# Fitting a nanobody to a TetR-family regulator

How does a binder grip a helical surface where oily side chains lie among acids and bases? Burying the oily ones is favorable, but any charge stripped of water along the way needs a new partner. That is the problem posed by this site on a TetR-family transcriptional regulator from Pseudomonadota.

Target sequence: MAKAMTRAAADTADSTQPQGRIRRENVERILKAAERVFAEAGFAGATMADIAERAGLPKANLHYYFGTKDDLYRAVLDNILRMWLAPIASFTPDADPAETLTAYVTAKMEASRTRPHASKVFANEILHGGTQVERFLAEDLKSLVDAKAAVIDGWVAAGRMAPVDARQFLFMIWAVTQHYADFDIQIRKVLGRRTLTRQDFAAMTAEVLRMVLRAAGLPEPHVAEPQTAETPIDSAQPIL

Starting nanobody (VHH): EVQLVESGGGLVQAGGSLRLSCVASGILLLGFRLAWYRQPPGNERDWVATIKYGKTEYADSVKGRFTVSRDNAKNTLYLQMNSLEPEDTATYYCWDFLADIWGQGTLVTVSS

In silico complex, binder last:
Amino acid sequence: MAKAMTRAAADTADSTQPQGRIRRENVERILKAAERVFAEAGFAGATMADIAERAGLPKANLHYYFGTKDDLYRAVLDNILRMWLAPIASFTPDADPAETLTAYVTAKMEASRTRPHASKVFANEILHGGTQVERFLAEDLKSLVDAKAAVIDGWVAAGRMAPVDARQFLFMIWAVTQHYADFDIQIRKVLGRRTLTRQDFAAMTAEVLRMVLRAAGLPEPHVAEPQTAETPIDSAQPIL
Amino acid sequence: EVQLVESGGGLVQAGGSLRLSCVASGILLLGFRLAWYRQPPGNERDWVATIKYGKTEYADSVKGRFTVSRDNAKNTLYLQMNSLEPEDTATYYCWDFLADIWGQGTLVTVSS
């Protein structure tokens, strides 16, 4: 019986069952493959056959889990947005600004290092008008940014951070961190690299973080002064 | 932390109505594929309804009686249950396809 495998097998959410593990693995493989194909060929140039080949799965599995190419593209965009928005949850009134911004910039740069195709899919969608994410941008993203801007404003009001326009500050962080994924060919050619290594990203992250923390009037994470009982008056002060 | 929390269950007489809510925290309910399942006492978890980009699908047993919807502003998935029958007695769960997470469930008991 060709249809003995049921929809329940594909929809099983219990990861302790073999069918649930297979579903999760297949969904993950398809999303990863689709992300790459959409990044390389664009929405119009991508085909379900190419994605299936890249995933190493039958095309019928793509249709079973995701439906049409349009549905799969939207699932890819949703997956990307969830990945990018998770780290901003640490922005709370009680959080330390320097630690929070350090963790956030580091997470954004790590996403650029490990998920560059995800960043390119989203960037390409936005550059073509963002129609597939319009409601998300106008409602969900706006609400989230408004809430986190209020957190930043609270840090500034408490003297814990230098004044910034909170929304512009977030836009700047997104632009500078995502640049290392979206414009990787430009960066590689300018730096004379064939690939950007983990060590390259560590250096780029340190520089981005230095600029972000300086803009916020916060101490740089890699330059910690030794704890001393007393600061020498004349040696600590510039004579000019 | 990521979690889904169902509410709105309770005891209701046959023919009555309930509205279940599933509120997400730590994750946005973005709408690729969100679903309601139910587990009748002593039985396995059965599919009830799915919403995917505003398109809805229902199990035959609930079609015409149940309506799934969502409110993006409240990060909430709903299940409106009308014309309830004793066979609808179950613990109801919401599920997010991409995150592969479930809520803890809310009990619905339909008395005759």
């Amino acid at each position: 019986m060709a249809k003995a495998m049921t929809r329940a097998a594909a929809d099983t959410a219990d990861s302790t069952q073999p069918q649930g593990r297979i579903r999760r693995e297949n969904v993950e493989r398809i999303l990863k493959a689709a992300e790459r194909v959409f990044a390389e060929a664009g929405f119009a140039g991508a085909t379900m056959a190419d994605i299936a080949e890249r995933a190493g799965l039958p095309k019928a599995n793509l249709h079973y889990y995701f439906g049409t190419k349009d549905d799969l593209y939207r699932a890819v965009l949703d997956n990307i947005l969830r990945m990018w928005l998770a780290p901003i949850a640490s922005f709370t009134p009680d959080a330390d600004p320097a630690e929070t911004l350090t963790a956030y910039v580091t997470a954004k740069m790590e996403a650029s290092r490990t998920r560059p195709h995800a960043s390119k899919v989203f960037a390409n969608e936005i550059l073509h008008g963002g129609t597939q994410v319009e409601r998300f941008l106008a409602e969900d993203l706006k609400s989230l940014v408004d809430a986190k801007a209020a957190v930043i404003d609270g840090w500034v009001a408490a003297g814990r951070m230098a004044p910034v326009d909170a929304r512009q500050f977030l836009f700047m962080i997104w632009a500078v961190t995502q640049h290392y994924a979206d414009f990787d060919i430009q960066i590689r050619k300018v730096l004379g690299r064939r690939t950007l290594t983990r060590q390259d990203f560590a250096a780029m992250t340190a520089e981005v973080l230095r600029m972000v923390l300086r803009a916020a009037g916060l101490p740089e994470p890699h330059v910690a002064e030794p704890q001393t009982a007393e600061t020498p008056i004349d040696s600590a002060q510039p004579i000019l | 932390e990521v979690q889904l929390v169902e509410s709105g269950g309770g005891l209701v007489q046959a023919g009555g109505s309930l509205r279940l809510s599933c509120v997400a925290s730590g994750i946005l309910l973005l709408g690729f594929r969100l679903a309601w399942y139910r587990q009748p006492p002593g039985n396995e978890r059965d599919w009830v309804a799915t919403i995917k980009y505003g398109k809805t699908e229902y199990a035959d047993s609930v079609k015409g009686r149940f309506t799934v919807s969502r409110d993006n502003a409240k990060n909430t998935l709903y299940l409106q249950m009308n014309s309830l029958e004793p066979e609808d007695t179950a613990t109801y769960y919401c599920w997010d396809f991409l995150a592969d997470i479930w809520g803890q469930g809310t009990l619905v008991t339909v008395s005759s």

All structures and effects on binding here are a model's plausible estimates, not measurements. Residues are numbered sequentially along each chain, without an antibody scheme, and CDR1 to CDR3 are the binder's variable loops. Each variant is made from, and compared with, the incumbent, the best design so far.

## 1. Phe97Leu

Problem: What does Phe97Leu do in CDR3?

Solution: The variant is predicted to bind far worse and is dropped. Binder Phe97 rests against the target's Arg23, Tyr65 and Phe66, with a backbone hydrogen bond to Arg23. With leucine the binder cannot be placed reliably, which suggests that this aromatic patch needs the broad ring.

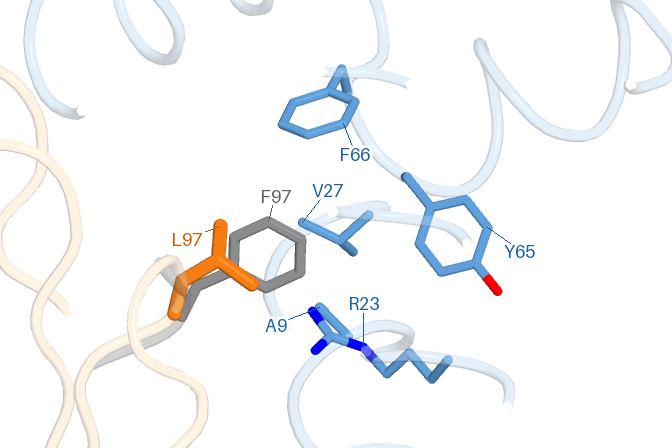
Phe97Leu, with the old side chain gray, the new one orange, and target residues including Arg23, Tyr65 and Phe66 blue. In every panel, a dashed line is a polar contact in that particular model; the text follows the consensus of the predictions, so the two can differ.

## 2. Leu30Phe and Arg33His

Problem: How does CDR1 respond to Leu30Phe with Arg33His?

Solution: The pair is expected to help greatly, and this variant becomes the incumbent. Binder Phe30 keeps leucine's contacts with target Leu81, Arg82 and Phe136, and exchanges Asp78 for Leu85 and Asp140. His33 gives up arginine's salt bridge to target Asp11 and hydrogen bond to the Tyr65 backbone. The binder shifts, bringing its Phe32 onto target Leu81 and Phe136. Better burial of this hydrophobic patch may explain the gain, though neither mutation can be credited alone.

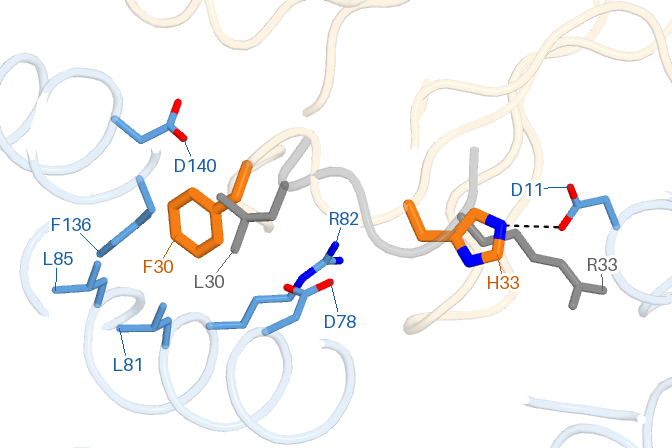
Leu30Phe and Arg33His with target Asp11, Leu81, Leu85 and Phe136.

## 3. Lys52Arg

Problem: What follows from Lys52Arg, which keeps a positive charge in CDR2?

Solution: It is expected to hurt, so lysine stays. Both residues form a salt bridge with target Asp71, but only lysine also fits snugly against it, and binder Leu98 loses touch with target Leu31. Shape apparently matters alongside charge.

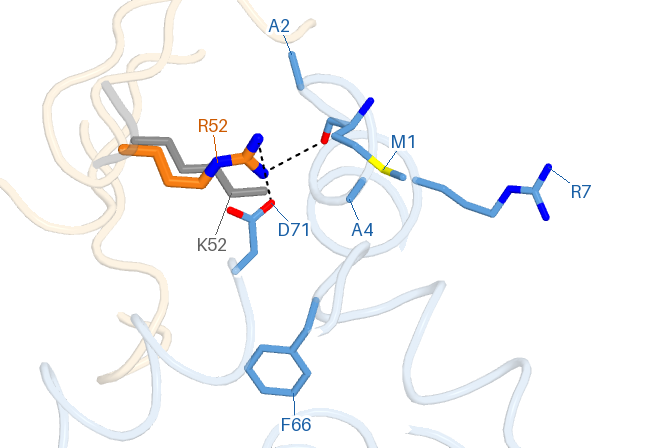
Lys52Arg with target Phe66 and Asp71.

## 4. Phe32Tyr and Tyr53Asp

Problem: How do Phe32Tyr in CDR1 and Tyr53Asp in CDR2 fare together?

Solution: The variant is predicted to bind worse and is set aside. Binder Tyr32 leaves target Leu81 and Phe136 for Arg74 and Ala75, perhaps because its hydroxyl suits the oily patch poorly. Asp53 gains a salt bridge to target Arg74 but sits near the like-charged Asp71. Either mutation could be responsible.

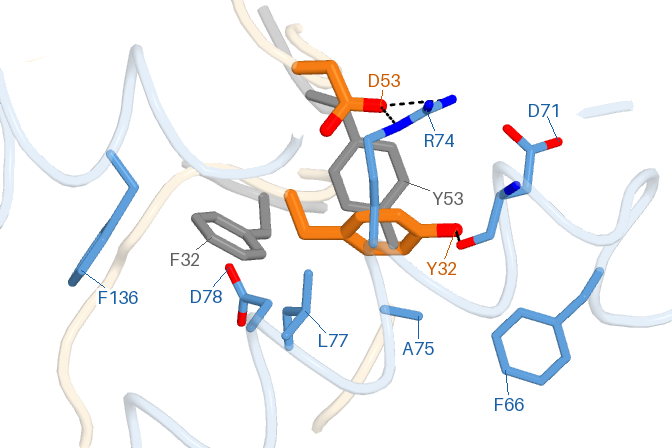
Phe32Tyr and Tyr53Asp with target Asp71, Arg74, Asp78 and Phe136.

## 5. Phe32Met and Tyr53Leu

Problem: What if Phe32Met and Tyr53Leu replace the same rings with nonaromatic, hydrophobic chains?

Solution: Predicted binding is worse, and the incumbent stands. Binder Met32 lies against target Arg82, while Leu53 takes over target Leu81 and Phe136. The binder shifts, and its Phe30 loses target Leu81 and Arg82. Covering the patch from another loop seems not to compensate.

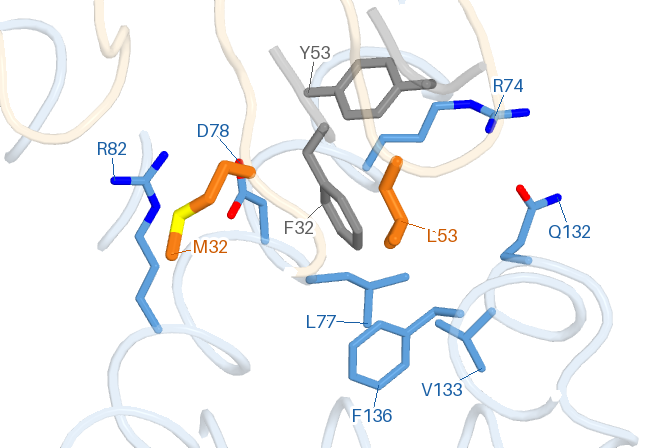
Phe32Met and Tyr53Leu with target Arg74, Leu77, Arg82 and Phe136.

## 6. Tyr53Gln and Leu98Gln

Problem: What comes of two amides, Tyr53Gln in CDR2 and Leu98Gln in CDR3?

Solution: They are expected to hurt badly and are discarded. In the incumbent, Tyr53 leans on target Arg74, and Leu98 nestles among target Leu31, Asp78, Asn79 and Arg82. Glutamine may replace these nonpolar surfaces poorly, but the variant yields no dependable complex to inspect.

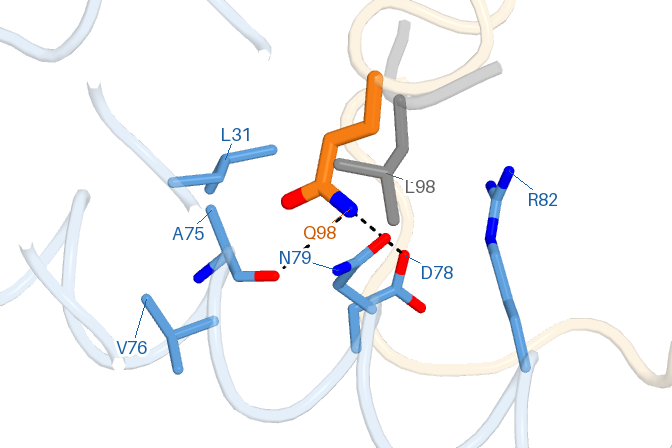
Leu98Gln with target Leu31, Asp78, Asn79 and Arg82.

## 7. Ile27Tyr and Phe32Lys

Problem: How does CDR1 take Ile27Tyr with Phe32Lys?

Solution: This variant is predicted to bind much worse and is rejected. Binder Ile27 only grazes target Arg82, whereas Phe32 covers target Leu81 and Phe136. A charge in that oily spot is the likelier culprit, although the mutations are not separated and the variant's placement is uncertain.

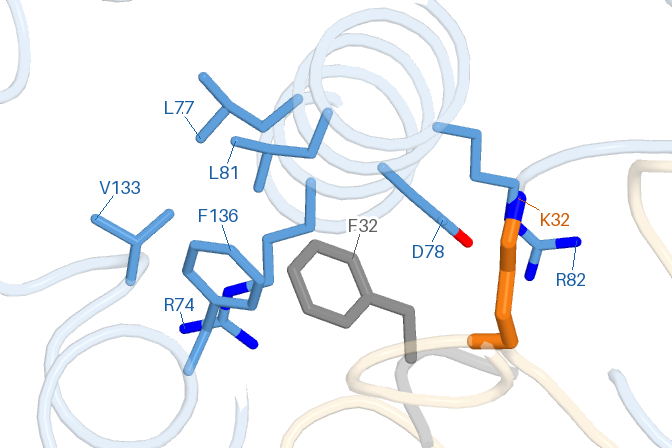
Phe32Lys, laid onto the earlier design's pose, with target Asp78, Leu81 and Phe136.

## 8. Phe30Leu and Tyr53Asp

Problem: What happens when Phe30Leu restores a starting CDR1 residue alongside Tyr53Asp?

Solution: Predicted binding is about the same, so the incumbent remains. Binder Leu30 keeps the ring's partners except target Leu85, and Asp53 again pairs with target Arg74. Both mutations may be nearly neutral, or a loss in packing may offset a gain in charge pairing.

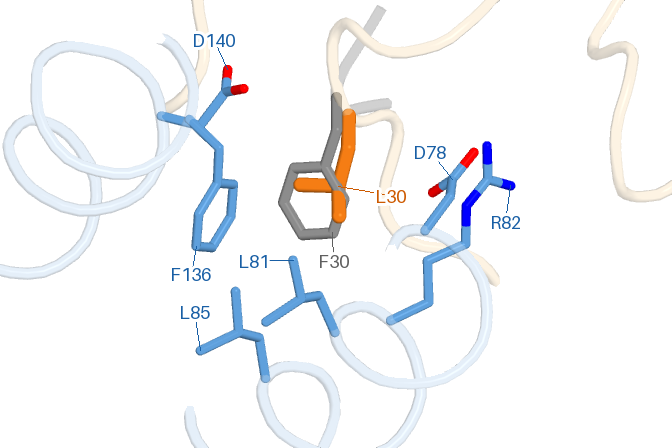
Phe30Leu with target Leu81, Arg82, Leu85 and Phe136.

## 9. Lys52Gly and Leu98Lys

Problem: What is the effect of Lys52Gly in CDR2 with Leu98Lys in CDR3?

Solution: The combination is expected to hurt severely and is not kept. Glycine cannot form the salt bridge to target Asp71, and binder Lys98 puts a charge where leucine meets target Leu31 and Arg82. Both are plausible costs, but no trustworthy arrangement emerges to distinguish them.

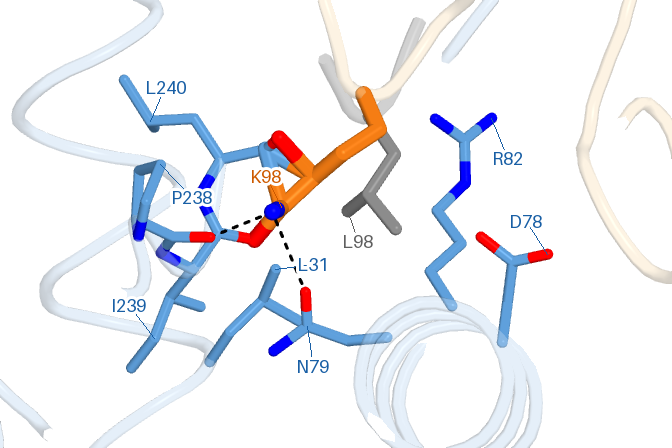
Leu98Lys with target Leu31, Asp78, Asn79 and Arg82.

## 10. Tyr53Asp and Gly54Phe

Problem: How does Tyr53Asp fare with its CDR2 neighbor Gly54Phe?

Solution: The variant is predicted to bind better and becomes the incumbent. Where glycine has no lasting contact, binder Phe54 lies against target Arg135, Phe136 and Asp140, with a backbone hydrogen bond to Arg135. Asp53 pairs with target Arg74 despite nearby Asp71, and binder framework Arg70 gains a salt bridge to target Glu139. Earlier variants carrying Asp53 bring no gain, so the added ring plausibly contributes, though it is not tested alone.

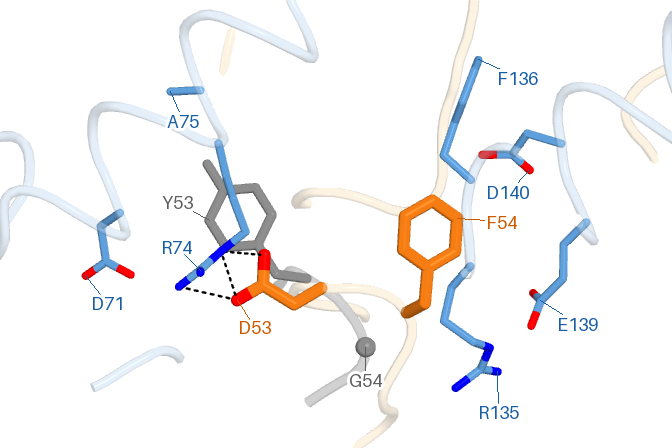
Tyr53Asp and Gly54Phe with target Arg74, Arg135, Phe136 and Asp140.

## 11. Gly31Tyr and Phe54Glu

Problem: What do Gly31Tyr in CDR1 and Phe54Glu in CDR2 do?

Solution: Predicted binding is far worse, and neither is retained. Binder Gly31 makes a backbone hydrogen bond to target Asp140, but Tyr31 settles instead by target Phe66, Asp71 and Arg74 as the binder shifts. Glu54 finds no stable partner, possibly because target Glu139 and Asp140 repel it.

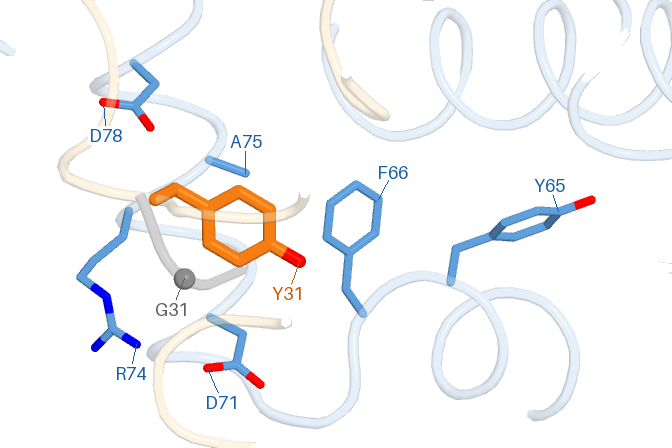
Gly31Tyr, with the old binder laid onto the new pose, near target Phe66, Asp71, Arg74 and Asp78.

## 12. Gly31Phe and Thr50Arg

Problem: What about Gly31Phe in CDR1 with Thr50Arg in CDR2?

Solution: These are expected to hurt greatly, leaving the incumbent in place. Binder Phe31 takes up target Leu81 and Phe136, while Phe32 loses its hold on that leucine and the binder moves. Arg50 makes no lasting contact. A ring at binder position 31 may compete with its neighbors for the patch.

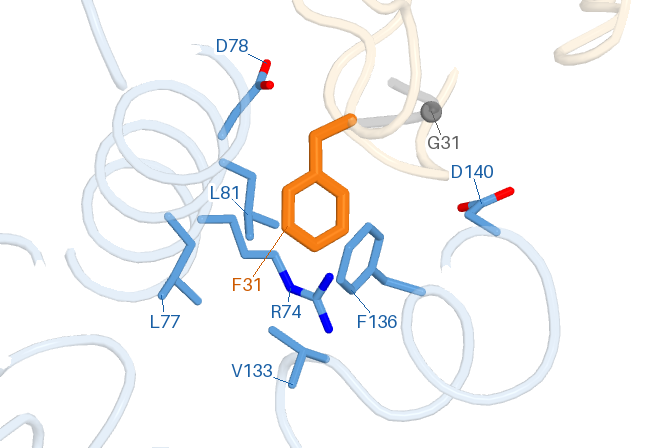
Gly31Phe with target Asp78, Leu81, Val133 and Phe136.

## 13. Phe32Tyr and His33Arg

Problem: How does CDR1 fare with Phe32Tyr and the reversion His33Arg?

Solution: The variant is predicted to bind much worse and is dropped. Binder Arg33 recovers its salt bridge to target Asp11, but Tyr32 again leaves target Leu81 and Phe136. In the shifted complex, binder Phe30 loses target Leu85 and Asp140. The restored charge pair apparently cannot repay the lost packing.

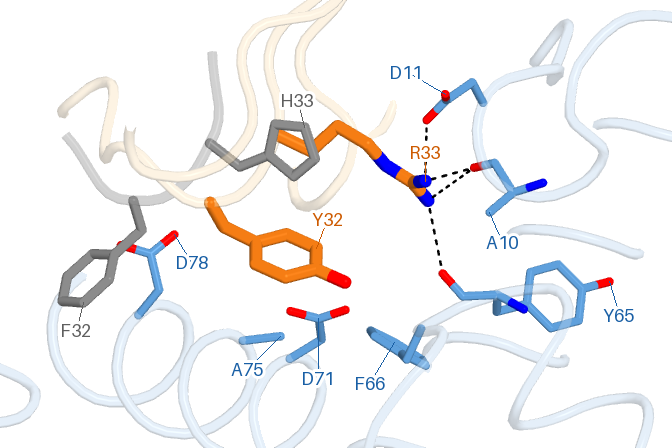
Phe32Tyr and His33Arg with target Asp11, Ala75 and Asp78.

## 14. Phe32Asn

Problem: What does Phe32Asn do on its own in CDR1?

Solution: It is expected to hurt badly, so phenylalanine stays. The ring spans target Arg74, Asp78, Leu81 and Phe136, whereas the small, polar asparagine merely brushes Asp78. Binder Phe54 also loses target Phe136, suggesting that Phe32 steadies the neighboring loop too.

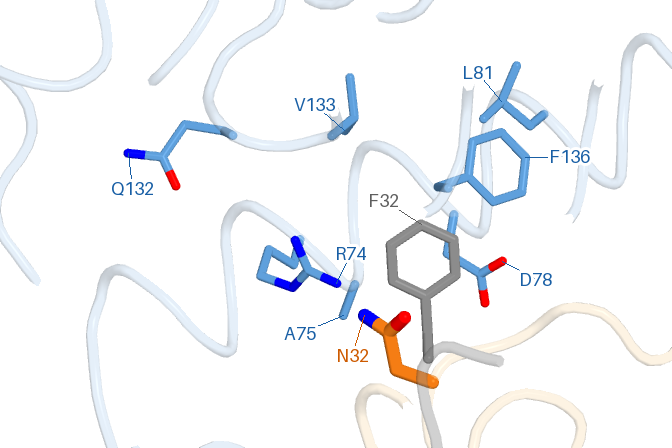
Phe32Asn with target Arg74, Asp78, Leu81 and Phe136.

## 15. Phe30Asn

Problem: How does the same exchange play out nearby, as Phe30Asn?

Solution: Predicted binding is far worse, and the incumbent holds. Binder Asn30 hydrogen-bonds to target Asp78 but abandons Leu81, Leu85 and Phe136, and binder Phe32 slips off the patch as well. Since leucine seems tolerated here in variant 8, hydrophobic bulk probably matters more than aromaticity.

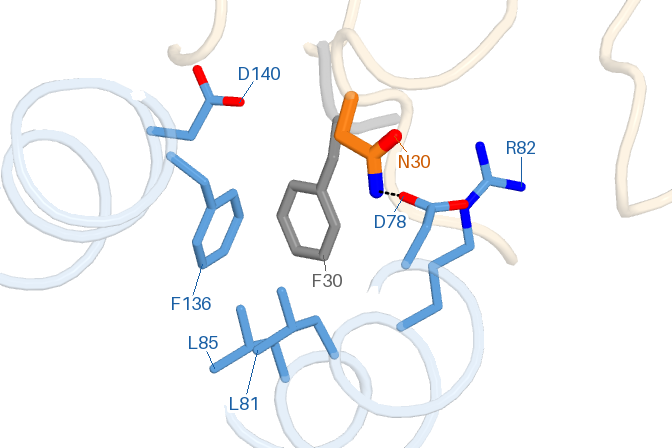
Phe30Asn with target Asp78, Leu81, Leu85 and Phe136.

## 16. Ala99Thr

Problem: What results from Ala99Thr in CDR3?

Solution: It is expected to help and is carried forward. Like alanine, threonine only skims target Arg24, though it also brushes Arg82. Elsewhere, binder Leu98 gains target Ala75, and binder Trp102 hydrogen-bonds to the backbone of target Thr12. Threonine's own contacts do not explain the gain, which may come from a subtle adjustment of the loop.

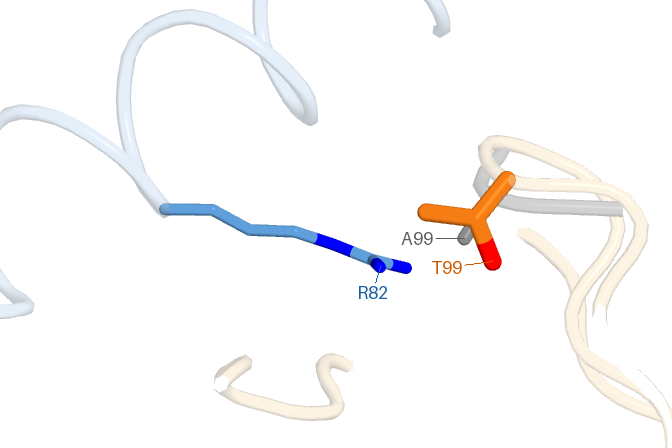
Ala99Thr with target Arg82.

## 17. Leu34Ser

Problem: What does Leu34Ser change in CDR1?

Solution: The variant is predicted to bind far worse and is rejected. Binder Leu34 hardly reaches target Arg82, and serine has no stable contact, yet binder Phe30 loses target Leu81 and Arg82. Leucine may support the loop from within the nanobody.

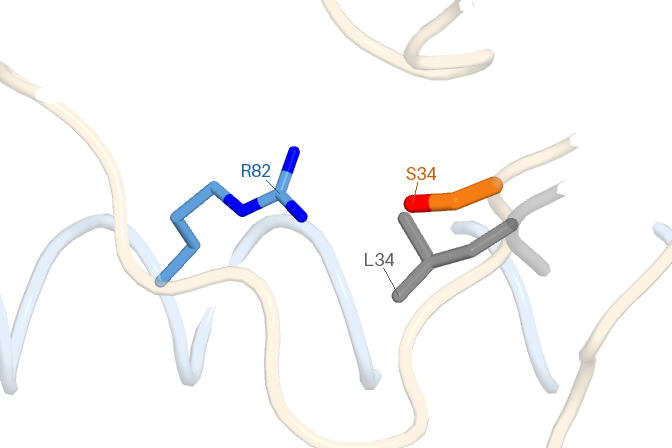
Leu34Ser with target Arg82.

## The resulting design

Variant 16 is the best overall. It carries Leu30Phe, Arg33His, Tyr53Asp, Gly54Phe and Ala99Thr, and is predicted to bind far better than the start, with a confidently modelled interface.

Final sequence: EVQLVESGGGLVQAGGSLRLSCVASGILLFGFHLAWYRQPPGNERDWVATIKDFKTEYADSVKGRFTVSRDNAKNTLYLQMNSLEPEDTATYYCWDFLTDIWGQGTLVTVSS

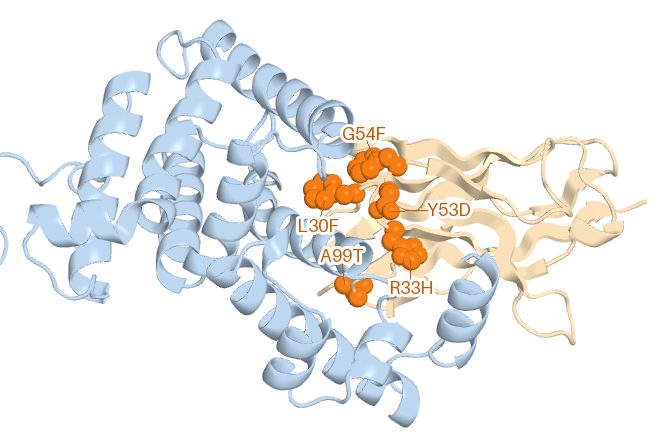
The final complex, with the target pale blue, the binder pale orange, and side chains that differ from the start as orange spheres.

## What this target wants

The predictions favor hydrophobic cover for the target's Leu81, Leu85 and Phe136. Binder position 32 does best with phenylalanine, position 30 with phenylalanine or perhaps leucine, and Phe54, introduced with Asp53, extends the cover. In CDR3, they favor Phe97 against target Phe66, Leu98 against target Leu31, and threonine at position 99.

Around these contacts, the modelled binder matches charges: its Lys52 with target Asp71, Asp53 with target Arg74, Arg70 with target Glu139 and Asp140, Asp96 with target Arg82, and Asp100 with target Arg23.

The predictions argue against small polar residues at binder positions 30, 32 and 34, and against even the conservative Lys52Arg and Phe97Leu. On the weaker evidence of paired mutations, they also disfavor rings at 31, tyrosine or lysine at 32, glutamate at 54, and polar or charged residues at 98. A new hydrogen bond or salt bridge is not expected to pay for pulling CDR1 off the hydrophobic patch.